Side-chain replacements in a nanobody against a PemK/MazF toxin

The target is a bacterial PemK/MazF family toxin from a type II toxin-antitoxin system.

Target sequence: MRKGTILFHPSFEFTNGEIGRKYLIILNSPVIKNLEPYLFCKTTSQSQNKPQTPGCHAEKNLYCIDAKFDFFLKKTWVQFFEIYEANYEELIKQHFELGIEVKGELRTETISAIINCIKKSDDVSAYHLSLLK

Starting nanobody, numbered sequentially along the chain: QLQLVESGGGLVQAGGSMRLSCAASGSDDEYVMGWHRQAPGKQRELVAAIFGSLRFYDDSVKGRFTISRDNTKNTVYLQMNSLKVEDTAVYYCARFEDIDFFETYWGQGTQVTVSS

Folding the sequences together gives this model.
């Protein structure tokens, strides 16, 4: 997997313990031999209280992808306030046991714009920023 | 180039056992390795996969089939016990470059025929 990969998680566990279906965006291209973790974030198509202008909204930790501009059919917000980690072994386990799977890949220009947007945020840790290449 | 060479297929009676082998040139344990099968008129389906200490099985073979790896021989095995007629298929060894099998390298396949 490489940055811009879109995962579908049929049983994603949210921080509050609830479980639901979620599309996830891979943010980096780790070298598996180096045991580097994958970084990923959630997406949502729920528009309530979301900025409607396509592009970067770093002050809200959101990137807005316009409907049908890229993979997503609906206007979609990439939510990078919370960045998740998993190593390759964890993702392999979730693929076989929980049905996590690759659904597509963002355009190079879209994932580059998302990463540049994340780098403008005051809320993303220095550790996570160091893993975004 | 990576080469995958399957062996061990053949004819066996229902209830019997068989062991398939996949010798890989230059592979190591950092890749997902697995077995797929294709029965006549059906699509190729995953049977089992191995990565490090992790083992995965299709529900239809759990408790009957065992995947294992001998890293000193660069060889992956599929031990098939309690064979059924519906296990009749061509069995393919595979190496996967990614969790989604985005880039898959296939062997030539070995025929397994289970007679009643």
């Amino acid at each position: 997997m490489r940055k811009g990969t879109i995962l579908f998680h049929p049983s994603f566990e949210f921080t509050n313990g609830e479980i639901g279906r979620k599309y996830l965006i891979i943010l980096n291209s780790p070298v598996i031999k180096n045991l580097e973790p994958y970084l990923f974030c959630k997406t949502t198509s729920q528009s309530q209280n979301k900025p409607q202008t396509p592009g970067c909204h770093a002050e809200k930790n959101l990137y807005c992808i316009d409907a049908k501009f890229d993979f997503f059919l609906k206007k979609t917000w990439v939510q990078f306030f919370e960045i998740y980690e998993a190593n390759y072994e964890e993702l392999i386990k979730q693929h076989f046991e929980l049905g996590i799977e690759v659904k597509g890949e963002l355009r190079t220009e879209t994932i580059s714009a998302i990463i540049n947007c994340i780098k403008k945020s005051d809320d993303v840790s220095a550790y996570h920023l160091s893993l975004l290449k | 180039q990576l080469q995958l060479v399957e062996s061990g297929g053949g004819l066996v009676q229902a209830g019997g056992s068989m062991r398939l082998s996949c010798a890989a040139s230059g592979s190591d344990d950092e890749y997902v390795m697995g077995w797929h099968r294709q029965a006549p008129g059906k699509q190729r389906e995953l049977v089992a996969a191995i990565f490090g200490s992790l083992r995965f099985y299709d529900d239809s073979v759990k408790g009957r089939f065992t995947i294992s790896r001998d890293n000193t021989k660069n060889t992956v095995y599929l031990q098939m016990n309690s064979l059924k007629v519906e296990d009749t298929a061509v069995y393919y060894c595979a190496r996967f470059e990614d969790i989604d099998f985005f880039e898959t390298y296939w062997g030539q396949g070995t025929q397994v025929t289970v007679s009643s």

All structures and binding outcomes here are computed predictions rather than measurements.

The first candidate changes the binder's leucine 54 to lysine in CDR2 and aspartate 98 to methionine in CDR3. Its parent, meaning the best design so far, is the starting nanobody, which has no reliable placement on the toxin and thus no assignable contacts. Predicted affinity falls. The candidate cannot be placed reliably either, so the structure offers no reason, and the parent stays.

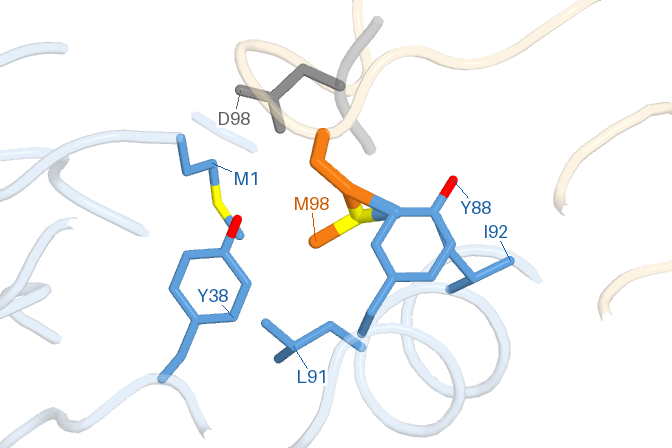
Binder aspartate 98 to methionine, with the old side chain in gray, the new one in orange, and target Met1, Tyr88, Leu91 and Ile92 in blue. In every panel, a dashed line is a polar contact in that particular model; only those that persist from model to model count as bonds in the text.

Next, the binder's phenylalanine 51 in CDR2 goes to lysine and phenylalanine 101 in CDR3 to leucine, removing aromatic rings whose partners are unknown. The candidate comes out behind in the prediction. Its position on the target remains uncertain, and neither replacement is kept.

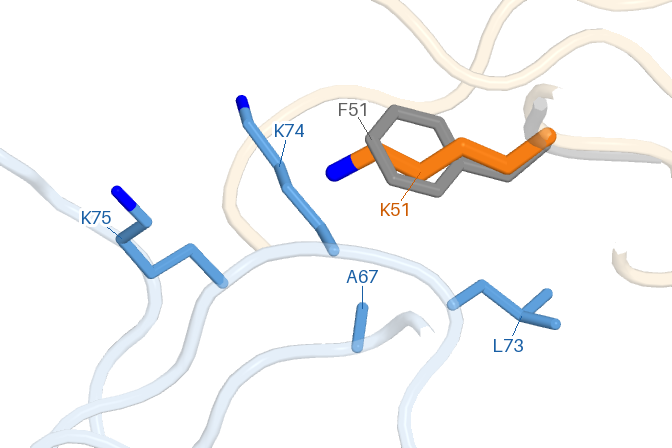
Binder phenylalanine 51 to lysine beside target Leu73, Lys74 and Lys75, with the parent overlaid on the candidate's pose.

Changing phenylalanine 56 to asparagine makes the binder's CDR2 more polar, while isoleucine 99 to valine trims a carbon from CDR3. Neither old residue has a defined contact. The pair is expected to hurt, and without a dependable pose the cost cannot be traced to either change.

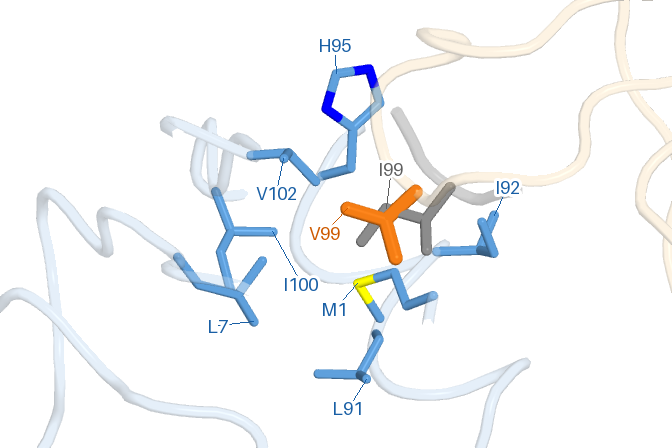
Binder isoleucine 99 to valine among target Met1, Leu91, Ile92 and His95.

Another candidate moves a negative charge from the binder's CDR1 to CDR2, through glutamate 30 to histidine and leucine 54 to glutamate. What the old residues touch is unresolved. The replacements are predicted to destabilize the complex, and no clear binding arrangement emerges.

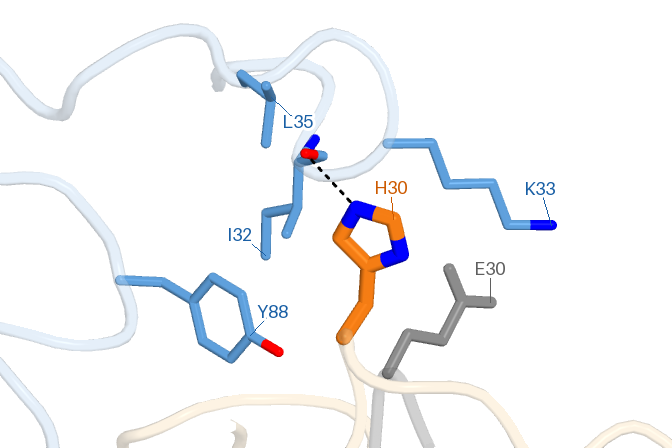
Binder glutamate 30 to histidine near target Ile32, Lys33 and Tyr88.

Still on the starting nanobody, with its contacts undefined, alanine 49 to phenylalanine adds bulk in CDR2 and isoleucine 99 to methionine adds flexibility in CDR3. Predicted affinity falls. The model again leaves the placement in doubt and the loss unexplained.

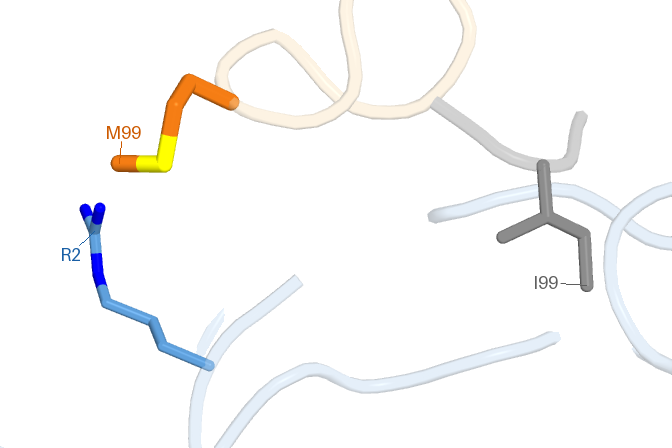
Binder isoleucine 99 to methionine near target Arg2, with the parent overlaid on the candidate's pose.

The next candidate changes the binder's leucine 54 to methionine in CDR2 and phenylalanine 96 to tyrosine in CDR3, two residues without established partners. It comes out ahead in the prediction and becomes the parent. A credible pose now appears, with binder Met54 against Glu89 and Ile92 on a target helix, and binder Tyr96 against target Phe96. A flexible, nonpolar methionine may suit Ile92 better than the charged residues tried at position 54, and tyrosine retains a ring for aromatic packing. Since the replacements arrive together, neither can take the credit alone.

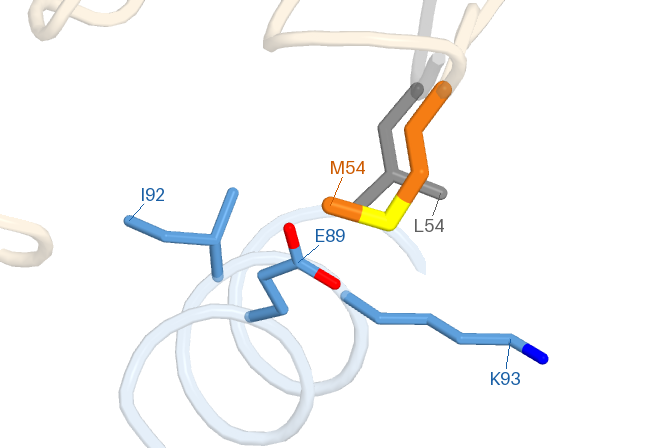
Binder leucine 54 to methionine beside target Glu89, Ile92 and Lys93.

In this parent, binder Phe51 rests on target Tyr88, Glu89 and Ile92, while binder Tyr96 meets target Phe96. A candidate changes phenylalanine 51 to leucine and tyrosine 96 to isoleucine. Predicted affinity falls sharply, and the pose is no longer trustworthy. Both new residues are hydrophobic, which suggests that ring size or shape matters at one or both positions.

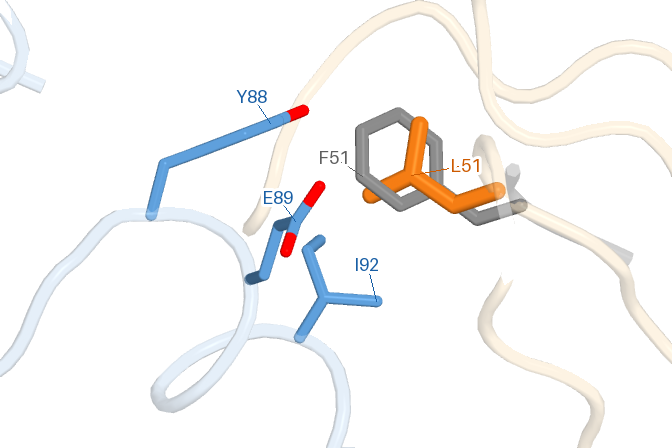
Binder phenylalanine 51 to leucine with target Tyr88, Glu89 and Ile92.

From the same parent comes valine 32 to methionine in CDR1, paired with phenylalanine 51 to tyrosine. Binder Val32 touches target Ile92 and Phe96, on the helix that binder Phe51 also covers. The combination is expected to hurt and is dropped. The candidate loses its defined placement, perhaps because the longer methionine or the added hydroxyl crowds the helix.

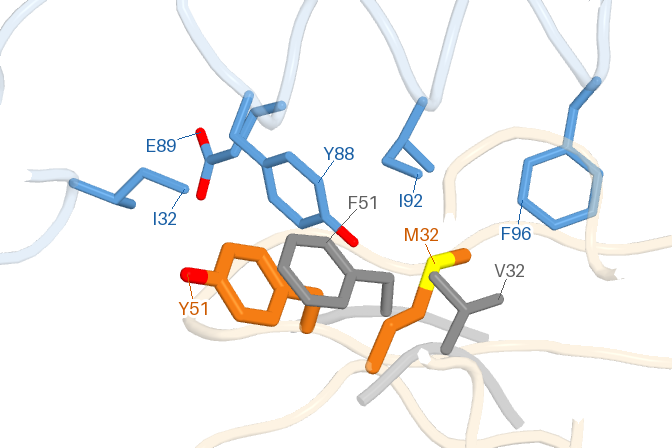
Binder valine 32 to methionine and phenylalanine 51 to tyrosine, with target Tyr88, Glu89, Ile92 and Phe96.

Two CDR3 replacements follow, aspartate 98 to histidine and phenylalanine 101 to leucine. Binder Asp98 only grazes target Met1, whereas binder Phe101 lies against target His95 and Phe96. Predicted affinity rises greatly, and this candidate becomes the parent.

Binder His98 now packs against target Met1 and Val102, and its backbone forms a hydrogen bond with target Tyr88. Binder Leu101 makes no lasting contact, and binder Phe56 leaves target Glu97. However, the unchanged binder Asp100 gains packing with target His95 and Glu101 and a hydrogen bond to the backbone of target Val102. The loop seems to settle more closely against the strand beside the helix. The histidine, the removal of the phenylalanine ring, or both could allow this.

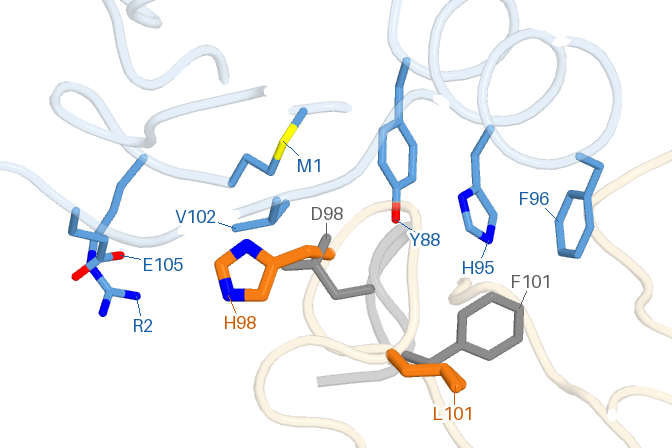
Binder aspartate 98 to histidine and phenylalanine 101 to leucine, with target Met1, Tyr88, His95, Phe96 and Val102.

The next candidate changes the binder's tyrosine 96 to leucine and aspartate 100 to serine. The tyrosine contacts target Phe96, and the aspartate target His95, Glu101 and Val102. The pair is predicted to destabilize the complex severely. Binder Leu96 and Ser100 merely brush target Phe96 and Val102, respectively, and binder His98 loses its packing and its hydrogen bond. The smaller side chains probably fall short of their partners, loosening the loop between them.

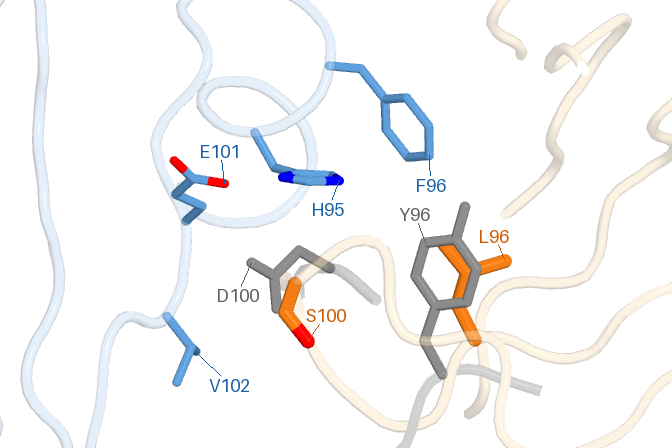
Binder tyrosine 96 to leucine and aspartate 100 to serine, with target His95, Phe96, Glu101 and Val102.

Phenylalanine 51 to tyrosine now appears with threonine 104 to alanine in CDR3. Binder Phe51 covers target Tyr88, Glu89 and Ile92, while binder Thr104 has no consistent contact. The candidate comes out ahead in the prediction, and both replacements pass into the parent.

Binder Tyr51 keeps the same partners and Ala104 still has none, but binder Glu30 gains a salt bridge to target Lys33. That charge pair may contribute, although the contacts do not show how it arises. The same tyrosine came out behind when paired with binder Met32, which casts suspicion on the methionine, though the parents also differ.

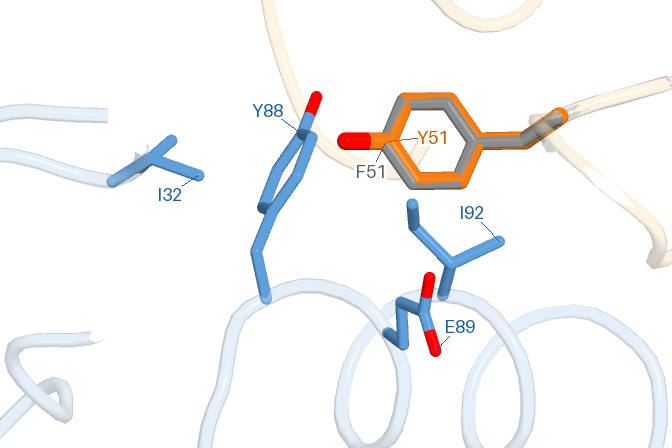
Binder phenylalanine 51 to tyrosine with target Ile32, Tyr88, Glu89 and Ile92.

Binder Ile99 sits in a largely hydrophobic patch formed by target Met1, Tyr88, Leu91, Ile92 and His95, and binder Val32 meets target Ile92 and Phe96. A candidate changes valine 32 to isoleucine and isoleucine 99 to aspartate. Predicted affinity falls steeply.

Binder Ile32 retains the valine's partners, but Asp99 makes only a backbone-to-backbone hydrogen bond with target Met1. The pose shifts, and binder His98 and Asp100 lose packing while binder Phe56, Leu101 and Phe102 find new contacts. A likely cause is the cost of stripping water from a carboxylate to place it among nonpolar side chains.

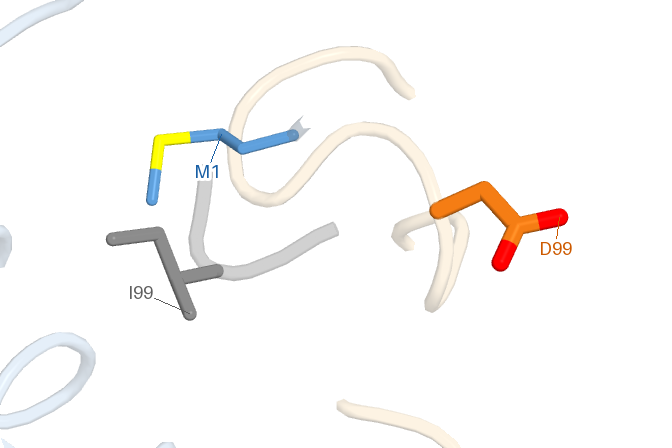
Binder isoleucine 99 to aspartate near target Met1, with the parent overlaid on the candidate's pose.

Another candidate combines the binder's isoleucine 99 to aspartate with aspartate 100 to threonine. The isoleucine fills the hydrophobic patch, and the old aspartate bonds to the backbone of target Val102 while lying near the like charge of target Glu101. These replacements are expected to hurt.

In a shifted pose, binder Asp99 has only its backbone bond to target Met1, which binder Thr100 scarcely reaches. The salt bridge disappears, and binder Tyr51 and Met54 leave target Ile92. Any relief of charge repulsion, along with new packing by binder Phe56 and His98, apparently cannot make up for these losses.

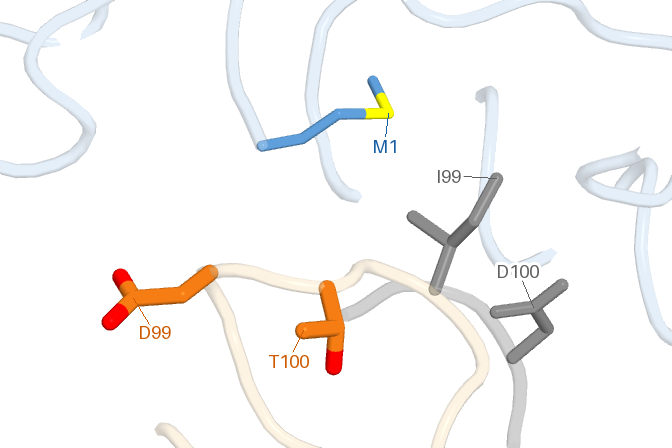
Binder isoleucine 99 to aspartate and aspartate 100 to threonine near target Met1, with the parent superimposed.

Next, glycine 52 to lysine in CDR2 accompanies isoleucine 99 to aspartate. Binder Gly52 has no regular partner, while Ile99 packs between target Met1 and the helix. The candidate comes out far behind in the prediction. Binder Lys52 finds no partner either, and Asp99 again holds target Met1 only by the backbone. As the pose moves, the salt bridge and the packing of binder His98 on target Met1 and Val102 are lost. Aspartate 99 is the common factor in three predicted losses, although the contacts do not explain their different sizes.

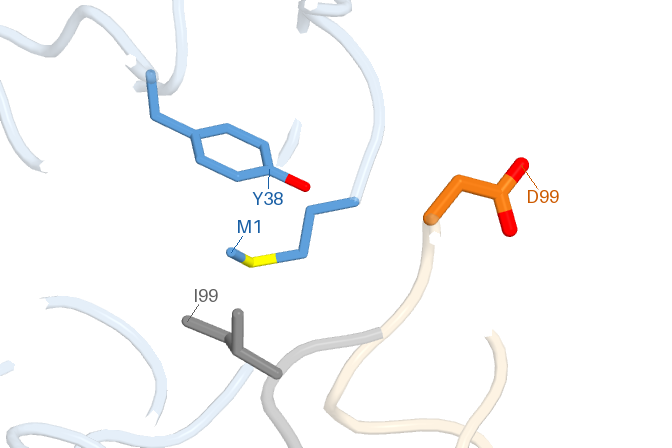
Binder isoleucine 99 to aspartate near target Met1 and Tyr38, with the parent superimposed.

The binder's isoleucine 99 to tyrosine and aspartate 100 to isoleucine are then tried together, replacing the residue in the hydrophobic patch and the one bonded to target Val102. Predicted affinity falls. Binder Tyr99 makes just the backbone bond to target Met1, and binder Ile100 only skims that residue. The nanobody shifts, gaining contacts through its Phe56 and Phe102 but losing others, including the salt bridge. Since uncharged tyrosine also leaves the patch, shape may matter there as well as polarity, though the change at position 100 could share the blame.

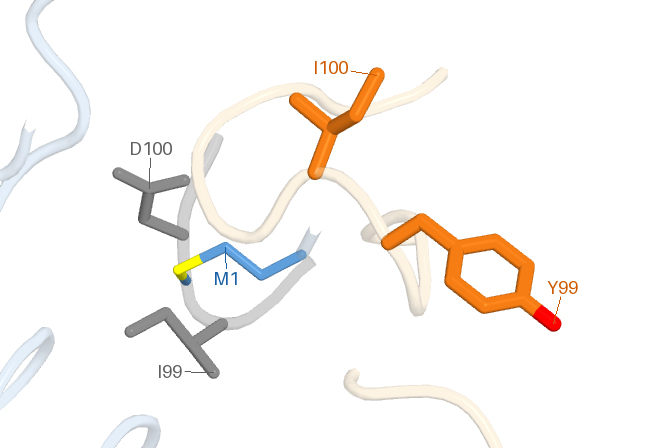
Binder isoleucine 99 to tyrosine and aspartate 100 to isoleucine near target Met1, with the parent superimposed.

A further candidate changes aspartate 100 to threonine and phenylalanine 102 to arginine in CDR3. Binder Asp100 contacts target His95, Glu101 and Val102, and binder Phe102 lies over Val102 and Gly104 on the target strand. The pair is predicted to destabilize the complex.

Binder Thr100 preserves the packing but lacks the hydrogen bond, and binder Arg102 touches only target Val102. The salt bridge and the backbone bond of binder His98 also go. A carboxylate is a good acceptor for a backbone amide, and a flat ring fits well over glycine, so losing either could outweigh removing the repulsion with target Glu101.

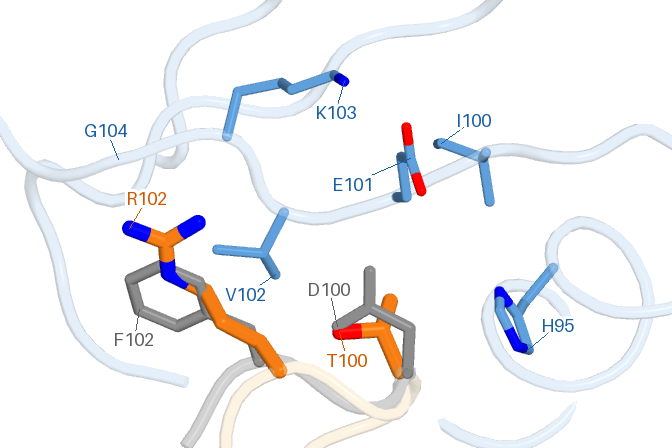
Binder aspartate 100 to threonine and phenylalanine 102 to arginine, with target His95, Glu101, Val102 and Gly104.

Alanine 49 to isoleucine is paired with aspartate 100 to asparagine. Binder Ala49 in CDR2 touches target Phe96, and binder Asp100 holds the backbone of target Val102. Predicted affinity falls by a wide margin, and the nanobody adopts a different pose. Binder Ile49 now meets target Glu89 and Ile92, while binder Asn100 makes only glancing contact with target Met1 and Val102. The branched isoleucine may not fit where alanine does, or the neutral amide may anchor the loop less well.

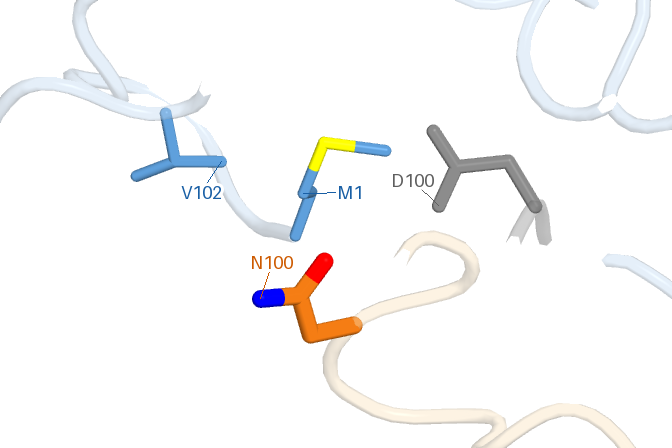
Binder aspartate 100 to asparagine near target Met1 and Val102, with the parent overlaid on the candidate's pose.

The best design overall is the standing parent, which carries Tyr51, Met54, Tyr96, His98, Leu101 and Ala104. It comes out far ahead of the starting nanobody in the prediction, and its interface is modelled with moderate confidence.

Final sequence: QLQLVESGGGLVQAGGSMRLSCAASGSDDEYVMGWHRQAPGKQRELVAAIYGSMRFYDDSVKGRFTISRDNTKNTVYLQMNSLKVEDTAVYYCARYEHIDLFEAYWGQGTQVTVSS

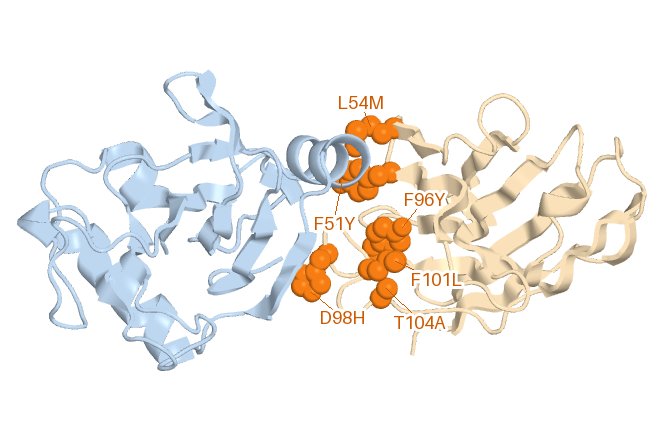
The whole final complex, with the target in pale blue, the binder in pale orange, and side chains that differ from the start as orange spheres.

The predictions favor a binder that covers the target helix from Tyr88 to Phe96 with nonpolar and aromatic side chains. On the binder, that means rings at positions 51, 56 and 96, methionine at 54, compact residues at 32 and 49, and the framework's Leu46. At the edge, binder Glu30 supplies a negative charge for target Lys33.

In CDR3, they favor His98 against target Met1 and Val102, Ile99 in the hydrophobic patch, Asp100 bonded to the backbone of target Val102, and Phe102 over the target strand. The changes to avoid in the binder appear to be charge or a bulky ring at 99, loss of the aspartate at 100, aliphatic residues at 51 and 96, arginine at 102, and added bulk at 32 or 49. Because every replacement is tested with a partner, each of these preferences remains an inference.